# Minibinder design review: a DUF7572 family protein

The target is a DUF7572 family protein from Mycolicibacterium.

Target sequence: EFMAKATERTDVDLSGWAPGTRMFSTDDDQHFVVDADLEDYGHLRVVRRSTVILYCTETAGVTDLIPDFEFDPGTSHEEAVRLAGFTLGA

Starting binder sequence: GLTPLERLKQELAEAAKRLLDDVIDYIERQGLADNEDAKEHLRRFRRVVKYFLFFLNVAGDATARSVREKFEKLQRIYREHMGKLEEIAREAA

A model of the two together, with the target as the first chain:
Amino acid sequence: EFMAKATERTDVDLSGWAPGTRMFSTDDDQHFVVDADLEDYGHLRVVRRSTVILYCTETAGVTDLIPDFEFDPGTSHEEAVRLAGFTLGA
Amino acid sequence: GLTPLERLKQELAEAAKRLLDDVIDYIERQGLADNEDAKEHLRRFRRVVKYFLFFLNVAGDATARSVREKFEKLQRIYREHMGKLEEIAREAA
Repeated sequence: EFMAKATERTDVDLSGWAPGTRMFSTDDDQHFVVDADLEDYGHLRVVRRSTVILYCTETAGVTDLIPDFEFDPGTSHEEAVRLAGFTLGA
Repeated sequence: GLTPLERLKQELAEAAKRLLDDVIDYIERQGLADNEDAKEHLRRFRRVVKYFLFFLNVAGDATARSVREKFEKLQRIYREHMGKLEEIAREAA
């Protein structure tokens, strides 16, 4: 068994992120958030929800402005983690 | 009052929002509001601005240098999207 495991973090403050954002940490010390929220900003509405993974710091700080993975609308947080190549831990 | 770092964050948040408005305004002026490629560029850039604003608001490690560096990256991404939108506008003309 050589796949990295990702375990959800419930102990990190995510108040600076969109509602419904969930954070995971891997057993090789990587961290990422999964964001699946619908966005509407001003004159032109984003009409579809996309599930994305964005790597972050251990304290959920933003490190990059472009998602590392993007998945089809309706992809669940757990499915996105698996599609990114991780196994889900308990 | 605001600390120097807080003032910088406020100024750059407003600047980031203006860049997004510039993209939206350009799309509207060029009649591209229904162009699927243009809408995708807007969607992607809007998300970049969202994450820049989150970067400014998340508690922790931001410094004046890191804030300026991140904004410079945002500006580069802005220019890339605008360049593509200009190409789309020329092809649509």

All structures and binding outcomes described here are computed predictions, and none is an experimental measurement.

## Design 1: p.Leu42Tyr

The p.Leu42Tyr variant probably binds about as strongly as its parent, the best design so far, which here is the starting sequence. Leu42, in the binder's second helix, rests against target Leu44. Tyrosine keeps that contact and also reaches target Val46, but the extra surface brings no evident benefit. Leucine stays.

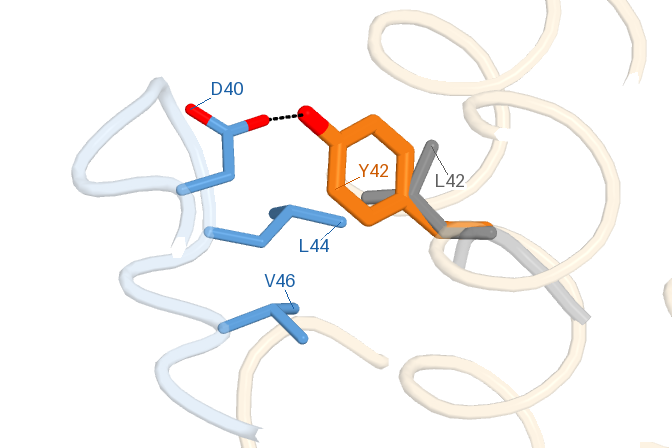
The p.Leu42Tyr site, with the old side chain in gray, the new one in orange, and target Asp40, Leu44 and Val46 in blue. Throughout, dashed lines are the polar contacts of just the one model drawn; the discussion ignores those that don't recur across predictions.

## Design 2: p.Arg46Ala

Assuming the binder acquires p.Arg46Ala, the complex is predicted to be about as stable as before. The arginine in helix 2 lies against target Tyr41 and Val46, whereas alanine reaches only Tyr41. Binder Arg47 and Lys50 gain salt bridges to target Asp37, which may offset the loss. The long side chain appears dispensable, but the parent is unchanged.

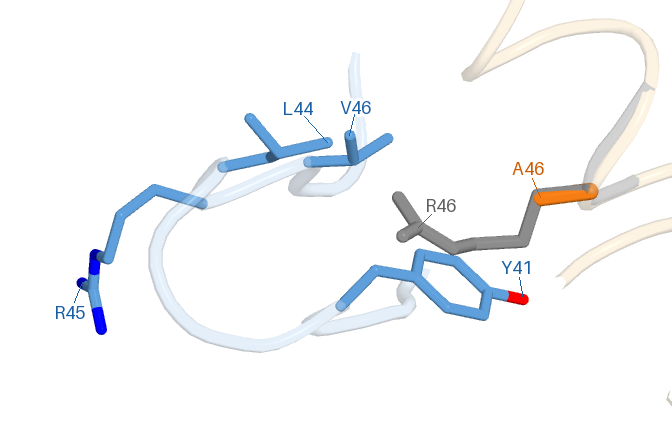
The p.Arg46Ala site beside target Tyr41, Leu44, Arg45 and Val46.

## Design 3: p.Ala33Val

Under the p.Ala33Val variant, interaction with the target is expected to be essentially unaffected. Ala33, in a binder loop, only grazes target Leu44, and valine makes a fuller nonpolar contact. Binder Lys50 also trades target Glu39 for Asp37. These changes yield no net advantage, so the mutation is not kept.

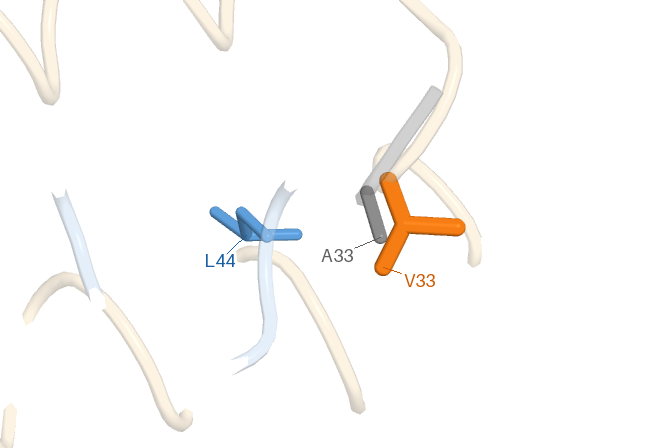
The p.Ala33Val site next to target Leu44.

## Design 4: p.Ala33Thr

If p.Ala33Thr is made, binding to the target is likely to be comparable to the parent's. Threonine, similar to valine in shape but carrying a hydroxyl, also settles against target Leu44, while binder Lys50 loses target Glu39. This loop position seems indifferent to modest changes in size and polarity, and alanine remains.

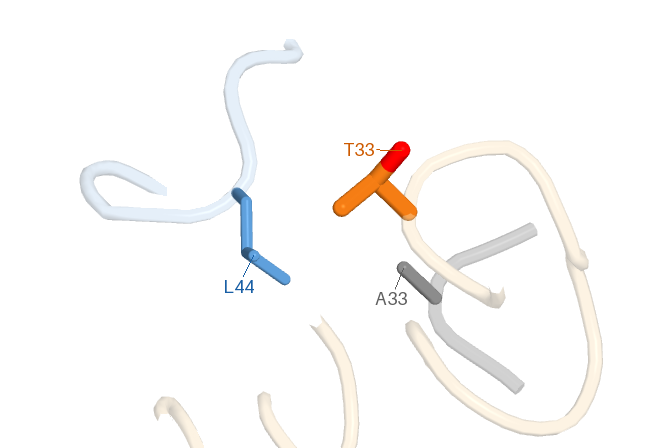
The p.Ala33Thr mutation with target Leu44.

## Design 5: p.Arg47Asn

Provided p.Arg47Asn is present, the binder's modelled hold on the target stays about the same. Arg47 in helix 2 forms a salt bridge with target Glu70 and leans on Pro67. Asparagine keeps the proline contact and hydrogen-bonds to target Ser50 instead. That bond, or a new salt bridge from binder Arg46 to target Asp37, may compensate for the missing charge. The parent stands.

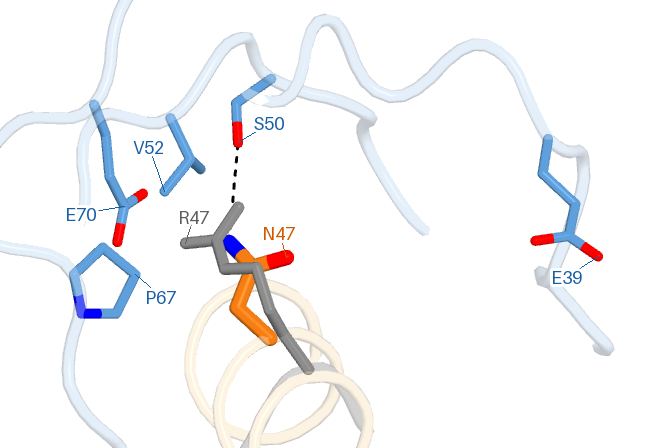
The p.Arg47Asn site among target Glu39, Ser50, Val52, Pro67 and Glu70.

## Design 6: p.Glu28Leu, p.Val48Trp and p.Lys73Arg

The variant combining p.Glu28Leu, p.Val48Trp and p.Lys73Arg probably binds far less strongly. In the parent, binder Glu28 hydrogen-bonds to target His43, Val48 sits against target Leu65, and Lys73 pairs with target Asp64. The variant cannot be placed reliably, so its contacts are unknown. Tryptophan may be too large for the space beside Leu65, but no single mutation can be blamed, and all are dropped.

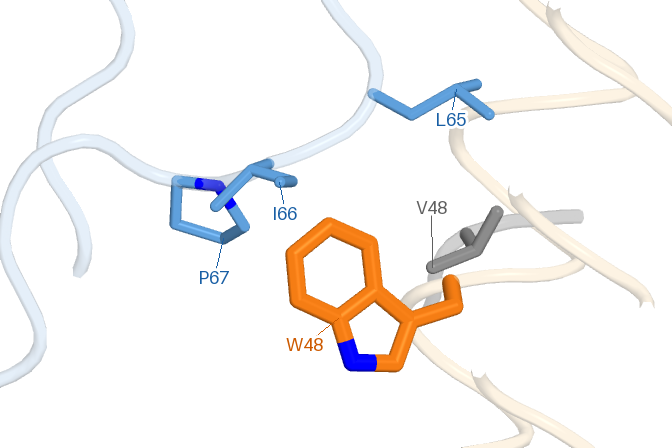
The p.Val48Trp site with target Leu65, Ile66 and Pro67.

## Design 7: p.Ile27Tyr

Assuming the binder acquires p.Ile27Tyr, the computed stability of the complex is roughly unchanged. Ile27 in helix 1 makes a nonpolar contact with target Leu44, which tyrosine replaces with a hydrogen bond to that residue's backbone. Binder Asp34 gains a salt bridge to target Arg45, but binder Glu28 loses target His43, and binder Glu40 approaches the like-charged target Glu70. Gains and losses plausibly cancel, and isoleucine stays.

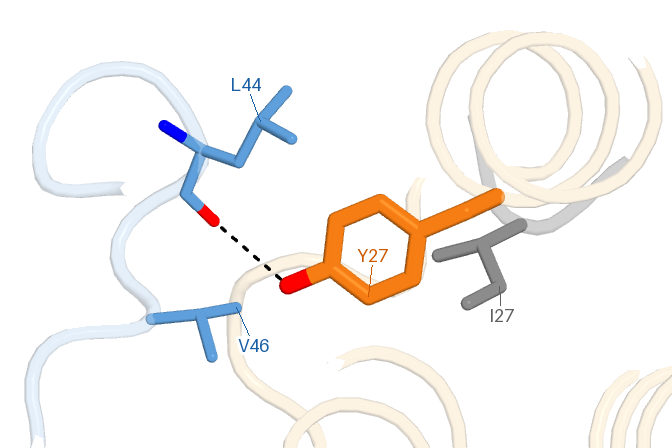
The p.Ile27Tyr site near target Leu44 and Val46.

## Design 8: p.Leu74Arg

Under the p.Leu74Arg variant, interaction with the target is predicted to be strongly disfavoured. Leu74 in helix 3 only brushes target Leu65, yet with arginine no dependable binding arrangement emerges. So light a contact does not explain the drop. Leucine may support the binder's own helical packing, or a charge may be poorly tolerated beside this nonpolar patch. The mutation is rejected.

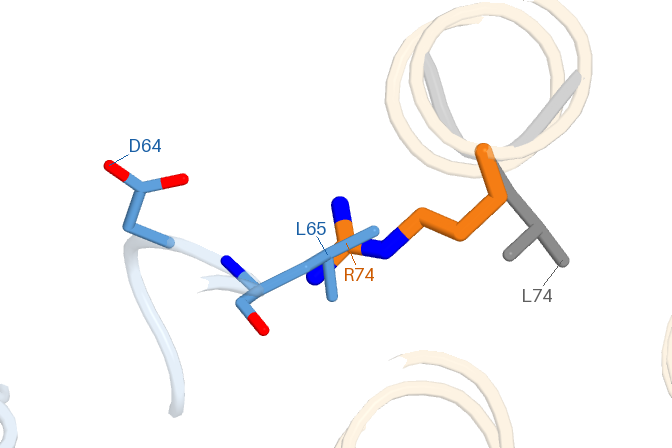
The p.Leu74Arg variant laid onto the parent's pose, with target Asp64 and Leu65.

## Design 9: p.Arg43Thr, p.Lys50Tyr and p.Leu74Val

If p.Arg43Thr, p.Lys50Tyr and p.Leu74Val are made together, binding is likely to be poorer. The parent's Arg43 touches target Val46 and pairs with target Glu70, while its Lys50 pairs with target Asp35 and Glu39. The variant's position on the target is uncertain. Removing positive charges from opposite an acidic surface could be responsible, as could shortening binder Leu74, and these effects cannot be separated. The parent is retained.

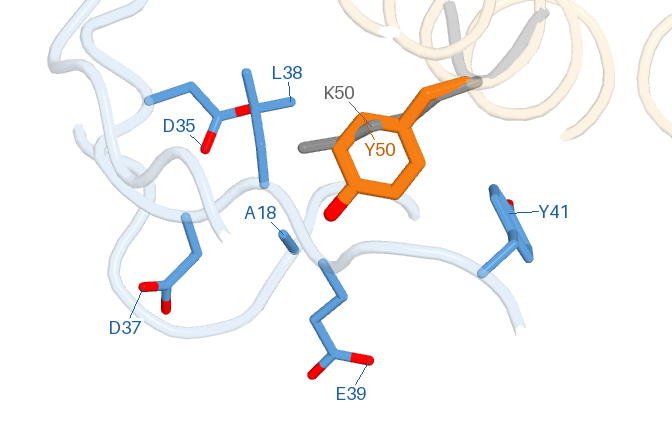
The p.Lys50Tyr site with target residues including Asp35, Asp37, Glu39 and Tyr41.

## Design 10: p.Phe54Ile

Provided p.Phe54Ile is present, the binder's hold on the target is expected to tighten greatly. Phe54 in helix 2 lies against target Trp17 and Ala18. Isoleucine keeps Trp17 and meets Val62 in place of Ala18, while binder Lys50 switches from target Glu39 to Asp37. The same switch accompanies p.Ala33Val without benefit, so the likelier explanation is that a compact, branched side chain fits between Trp17 and Val62 better than a flat ring. This design becomes the parent.

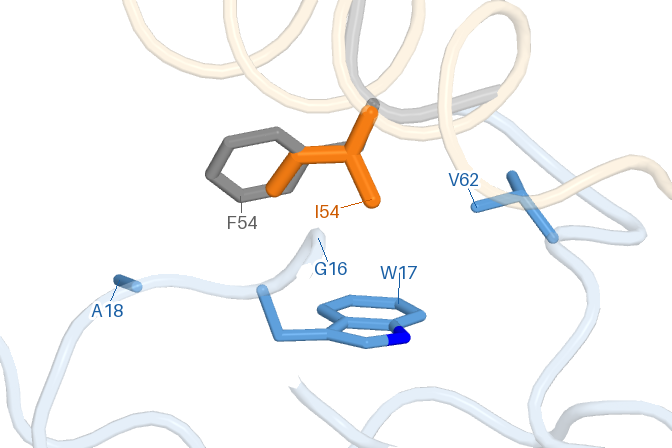
The p.Phe54Ile site with target Gly16, Trp17, Ala18 and Val62.

## Design 11: p.Ile54Trp

The p.Ile54Trp variant probably binds much less strongly than the new parent. Where isoleucine nestles against target Trp17 and Val62, tryptophan leaves the binder without a credible docked position. Together with the phenylalanine result, this suggests that the site has too little room, or the wrong shape, for an aromatic ring. Ile54 is kept.

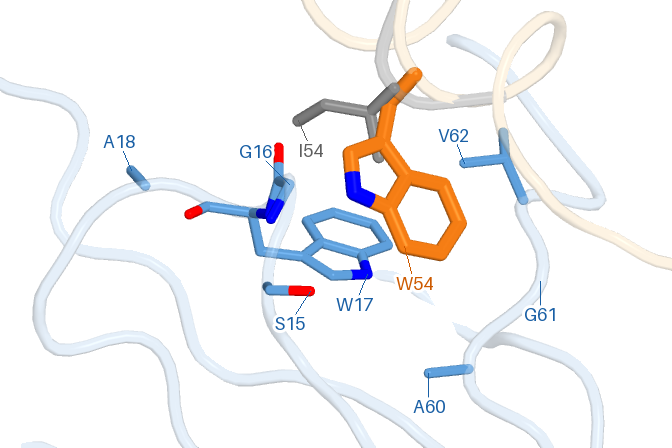
The p.Ile54Trp site with target Ser15 to Ala18 and Ala60 to Val62.

## Design 12: p.Arg44Leu

Assuming the binder acquires p.Arg44Leu, the complex is predicted to be more stable. Neither arginine nor leucine at this helix 2 position touches the target consistently, so direct contacts do not account for the gain. An indirect effect is possible, such as reduced charge repulsion within an arginine-rich stretch of the binder. The mutation joins Ile54 in the parent.

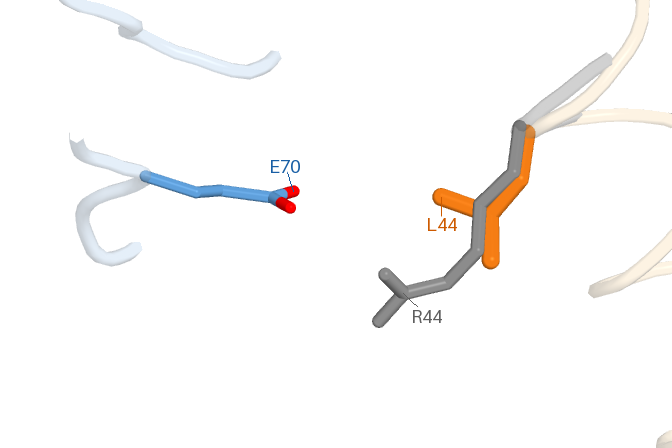
The p.Arg44Leu site shown with target Glu70.

## Design 13: p.Arg47Asn

With p.Arg47Asn on the current parent, the modelled interaction is disfavoured. Binder Arg47 now forms salt bridges with target Glu39 and Glu70 and rests on Pro67. Asparagine only skims target Arg49, Leu65 and Glu70, and binder Arg43 also loses its pairing with target Glu39. The hydrogen bond to target Ser50 seen in design 5 is absent, which may be why a mutation that is neutral there is costly here. It is not adopted.

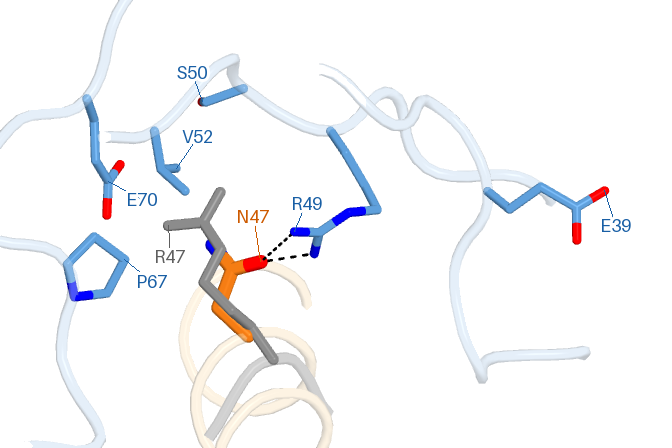
The p.Arg47Asn site with target Glu39, Arg49, Ser50, Val52, Pro67 and Glu70.

## Design 14: p.Ile54Asn, p.Phe55Ile and p.Lys70Glu

If p.Ile54Asn, p.Phe55Ile and p.Lys70Glu are made, binding is likely to be far poorer. In the parent, Ile54 contacts target Trp17 and shares target Val62 with Phe55. Binder Lys70 hydrogen-bonds to the backbone of target Thr63 and lies along Leu65. No trustworthy placement is found for the variant. A polar amide in a nonpolar site, a lost ring and a negative charge near target Asp64 could each contribute. None is carried forward.

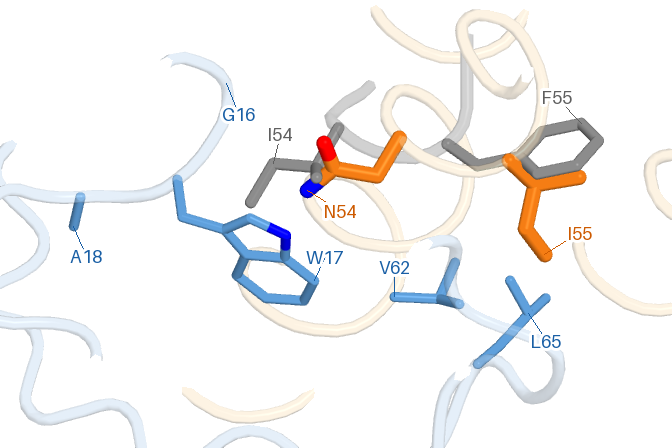
The p.Ile54Asn and p.Phe55Ile sites with target Gly16, Trp17, Ala18, Val62 and Leu65.

## Design 15: p.Arg46Ala, p.Arg47Gln and p.Ala59Asn

Provided p.Arg46Ala, p.Arg47Gln and p.Ala59Asn are all present, the binder's hold is predicted to tighten. Binder position 46 makes only glancing contacts before and after. Gln47 gives up the arginine's salt bridges to target Glu39 and Glu70 and touches the surface lightly. In the loop after helix 2, Ala59 has no lasting contact, whereas Asn59 sits against target Gly61 and hydrogen-bonds to the backbone of Val62.

That new anchor is a plausible source of the gain, although this design alone cannot assign the credit. All three mutations enter the parent.

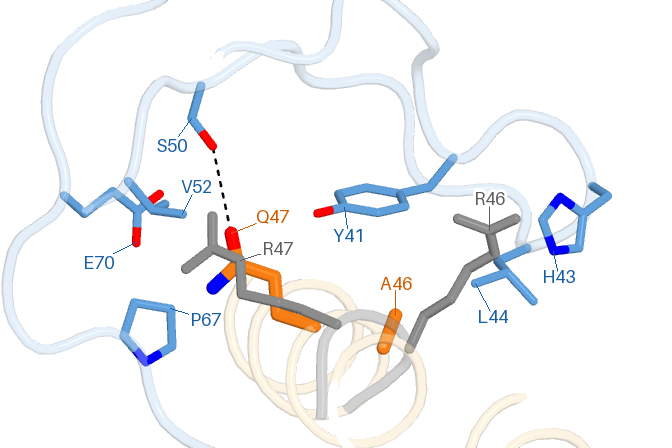
The p.Arg47Gln and p.Arg46Ala sites with target residues including Tyr41, Leu44, Ser50, Pro67 and Glu70.

## Design 16: p.Ile54Gly

The p.Ile54Gly variant probably binds far less strongly. Isoleucine presses against target Trp17, while glycine loses that contact and scarcely reaches target Val62. Removing the side chain presumably leaves a gap, and glycine may also weaken the helix. The site appears to penalise too little bulk as well as too much, so isoleucine stays.

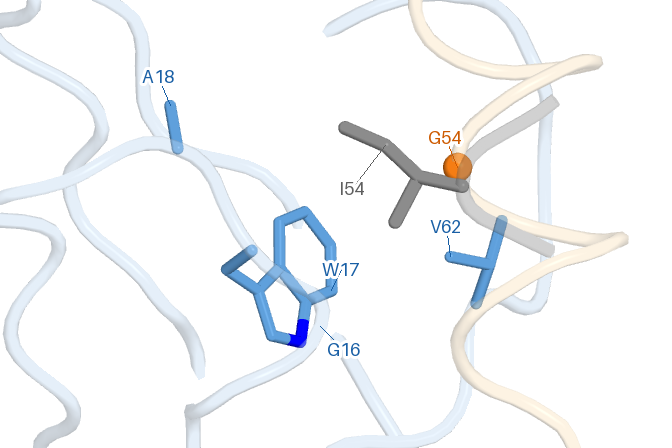
The p.Ile54Gly site facing target Gly16, Trp17, Ala18 and Val62.

## Design 17: p.Lys17Arg, p.Val48Ser and p.Ala92Leu

Assuming the binder acquires p.Lys17Arg, p.Val48Ser and p.Ala92Leu, the complex is expected to be about as stable as before. Binder positions 17 and 92 have no persistent target contact in either form. Ser48 preserves valine's contact with target Leu65 and adds a hydrogen bond to its backbone. Helix 3 also gains contact with Leu65, but binder Tyr51 loses target Pro67. A small polar residue seems acceptable at position 48 in this combination, and the parent is unchanged.

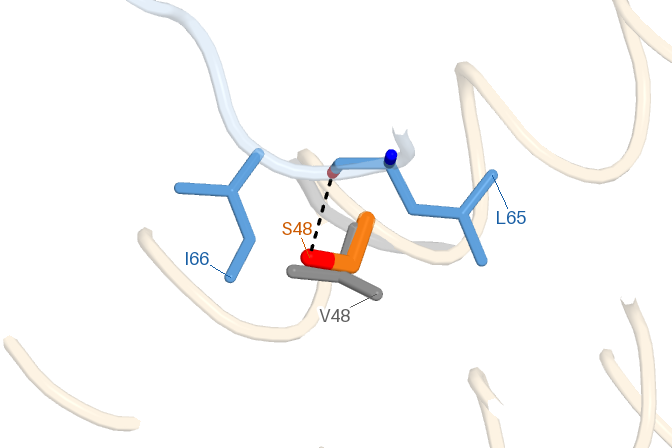
The p.Val48Ser site beside target Leu65 and Ile66.

## Design 18: p.Asn59Met

Under the p.Asn59Met variant, interaction with the target is predicted to be disfavoured. Methionine only grazes target Gly61 and Val62, and its side chain cannot reproduce the amide's hydrogen bond to the Val62 backbone. Because position 59 changes alone, this supports the inference that Asn59 contributes to the gain in design 15. Asparagine is retained.

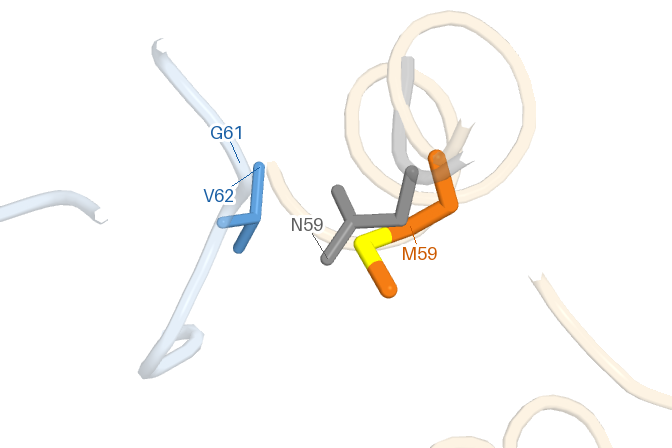
The p.Asn59Met site with target Gly61 and Val62.

## The preferred design and what the target wants

Design 15 is the best overall and is predicted to bind far better than the starting sequence, with a confidently modelled interface. It carries p.Arg44Leu, p.Arg46Ala, p.Arg47Gln, p.Phe54Ile and p.Ala59Asn.

Final binder sequence: GLTPLERLKQELAEAAKRLLDDVIDYIERQGLADNEDAKEHLRLFAQVVKYFLIFLNVNGDATARSVREKFEKLQRIYREHMGKLEEIAREAA

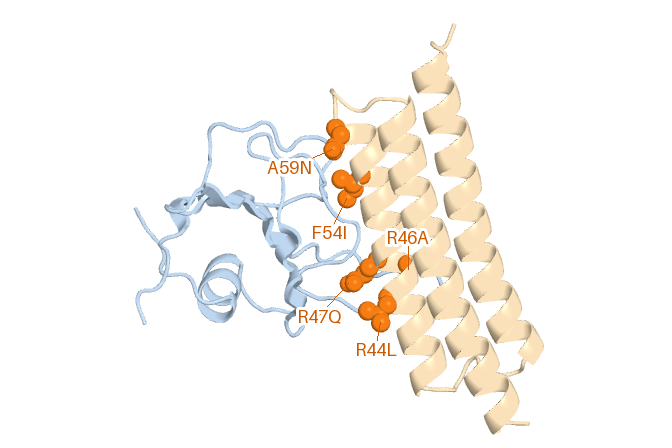
The whole final complex, with the target in pale blue, the binder in pale orange and the side chains that differ from the start as orange spheres.

The predictions favour a largely nonpolar face on helix 2, laid across target Trp17, Val62 and Leu65. The clearest preference is at binder position 54, where medium-sized, branched isoleucine far outperforms phenylalanine, tryptophan and glycine. Binder Val48 and Phe52 cover target Leu65, Phe55 meets target Val62, and Val58 meets target Gly16 and Trp17. Binder Tyr51, never varied, looks central: it contacts target Trp17, Val52, Leu54, Leu65 and Pro67 and hydrogen-bonds to Asp35.

Around this face, the favoured design uses polar side chains. Asparagine is preferred to methionine at binder position 59, where it bonds to the target backbone, as binder Lys70 does at target Thr63. Binder Arg43, Lys50 and Lys73 pair with target Glu70, Asp35 and Asp64 respectively, although their individual worth is untested. Leucine is preferred to arginine at binder position 44 for no clear structural reason. Positions 27, 33, 42 and 46 tolerate the substitutions tried, while the need for arginine at 47 depends on the surrounding sequence.

The predictions argue against aromatic bulk or glycine at binder position 54 and against arginine at 74. With less certainty, because they appear only in combinations, tryptophan at 48, asparagine at 54, glutamate at 70 and loss of the positive charges at 43 and 50 are also best avoided.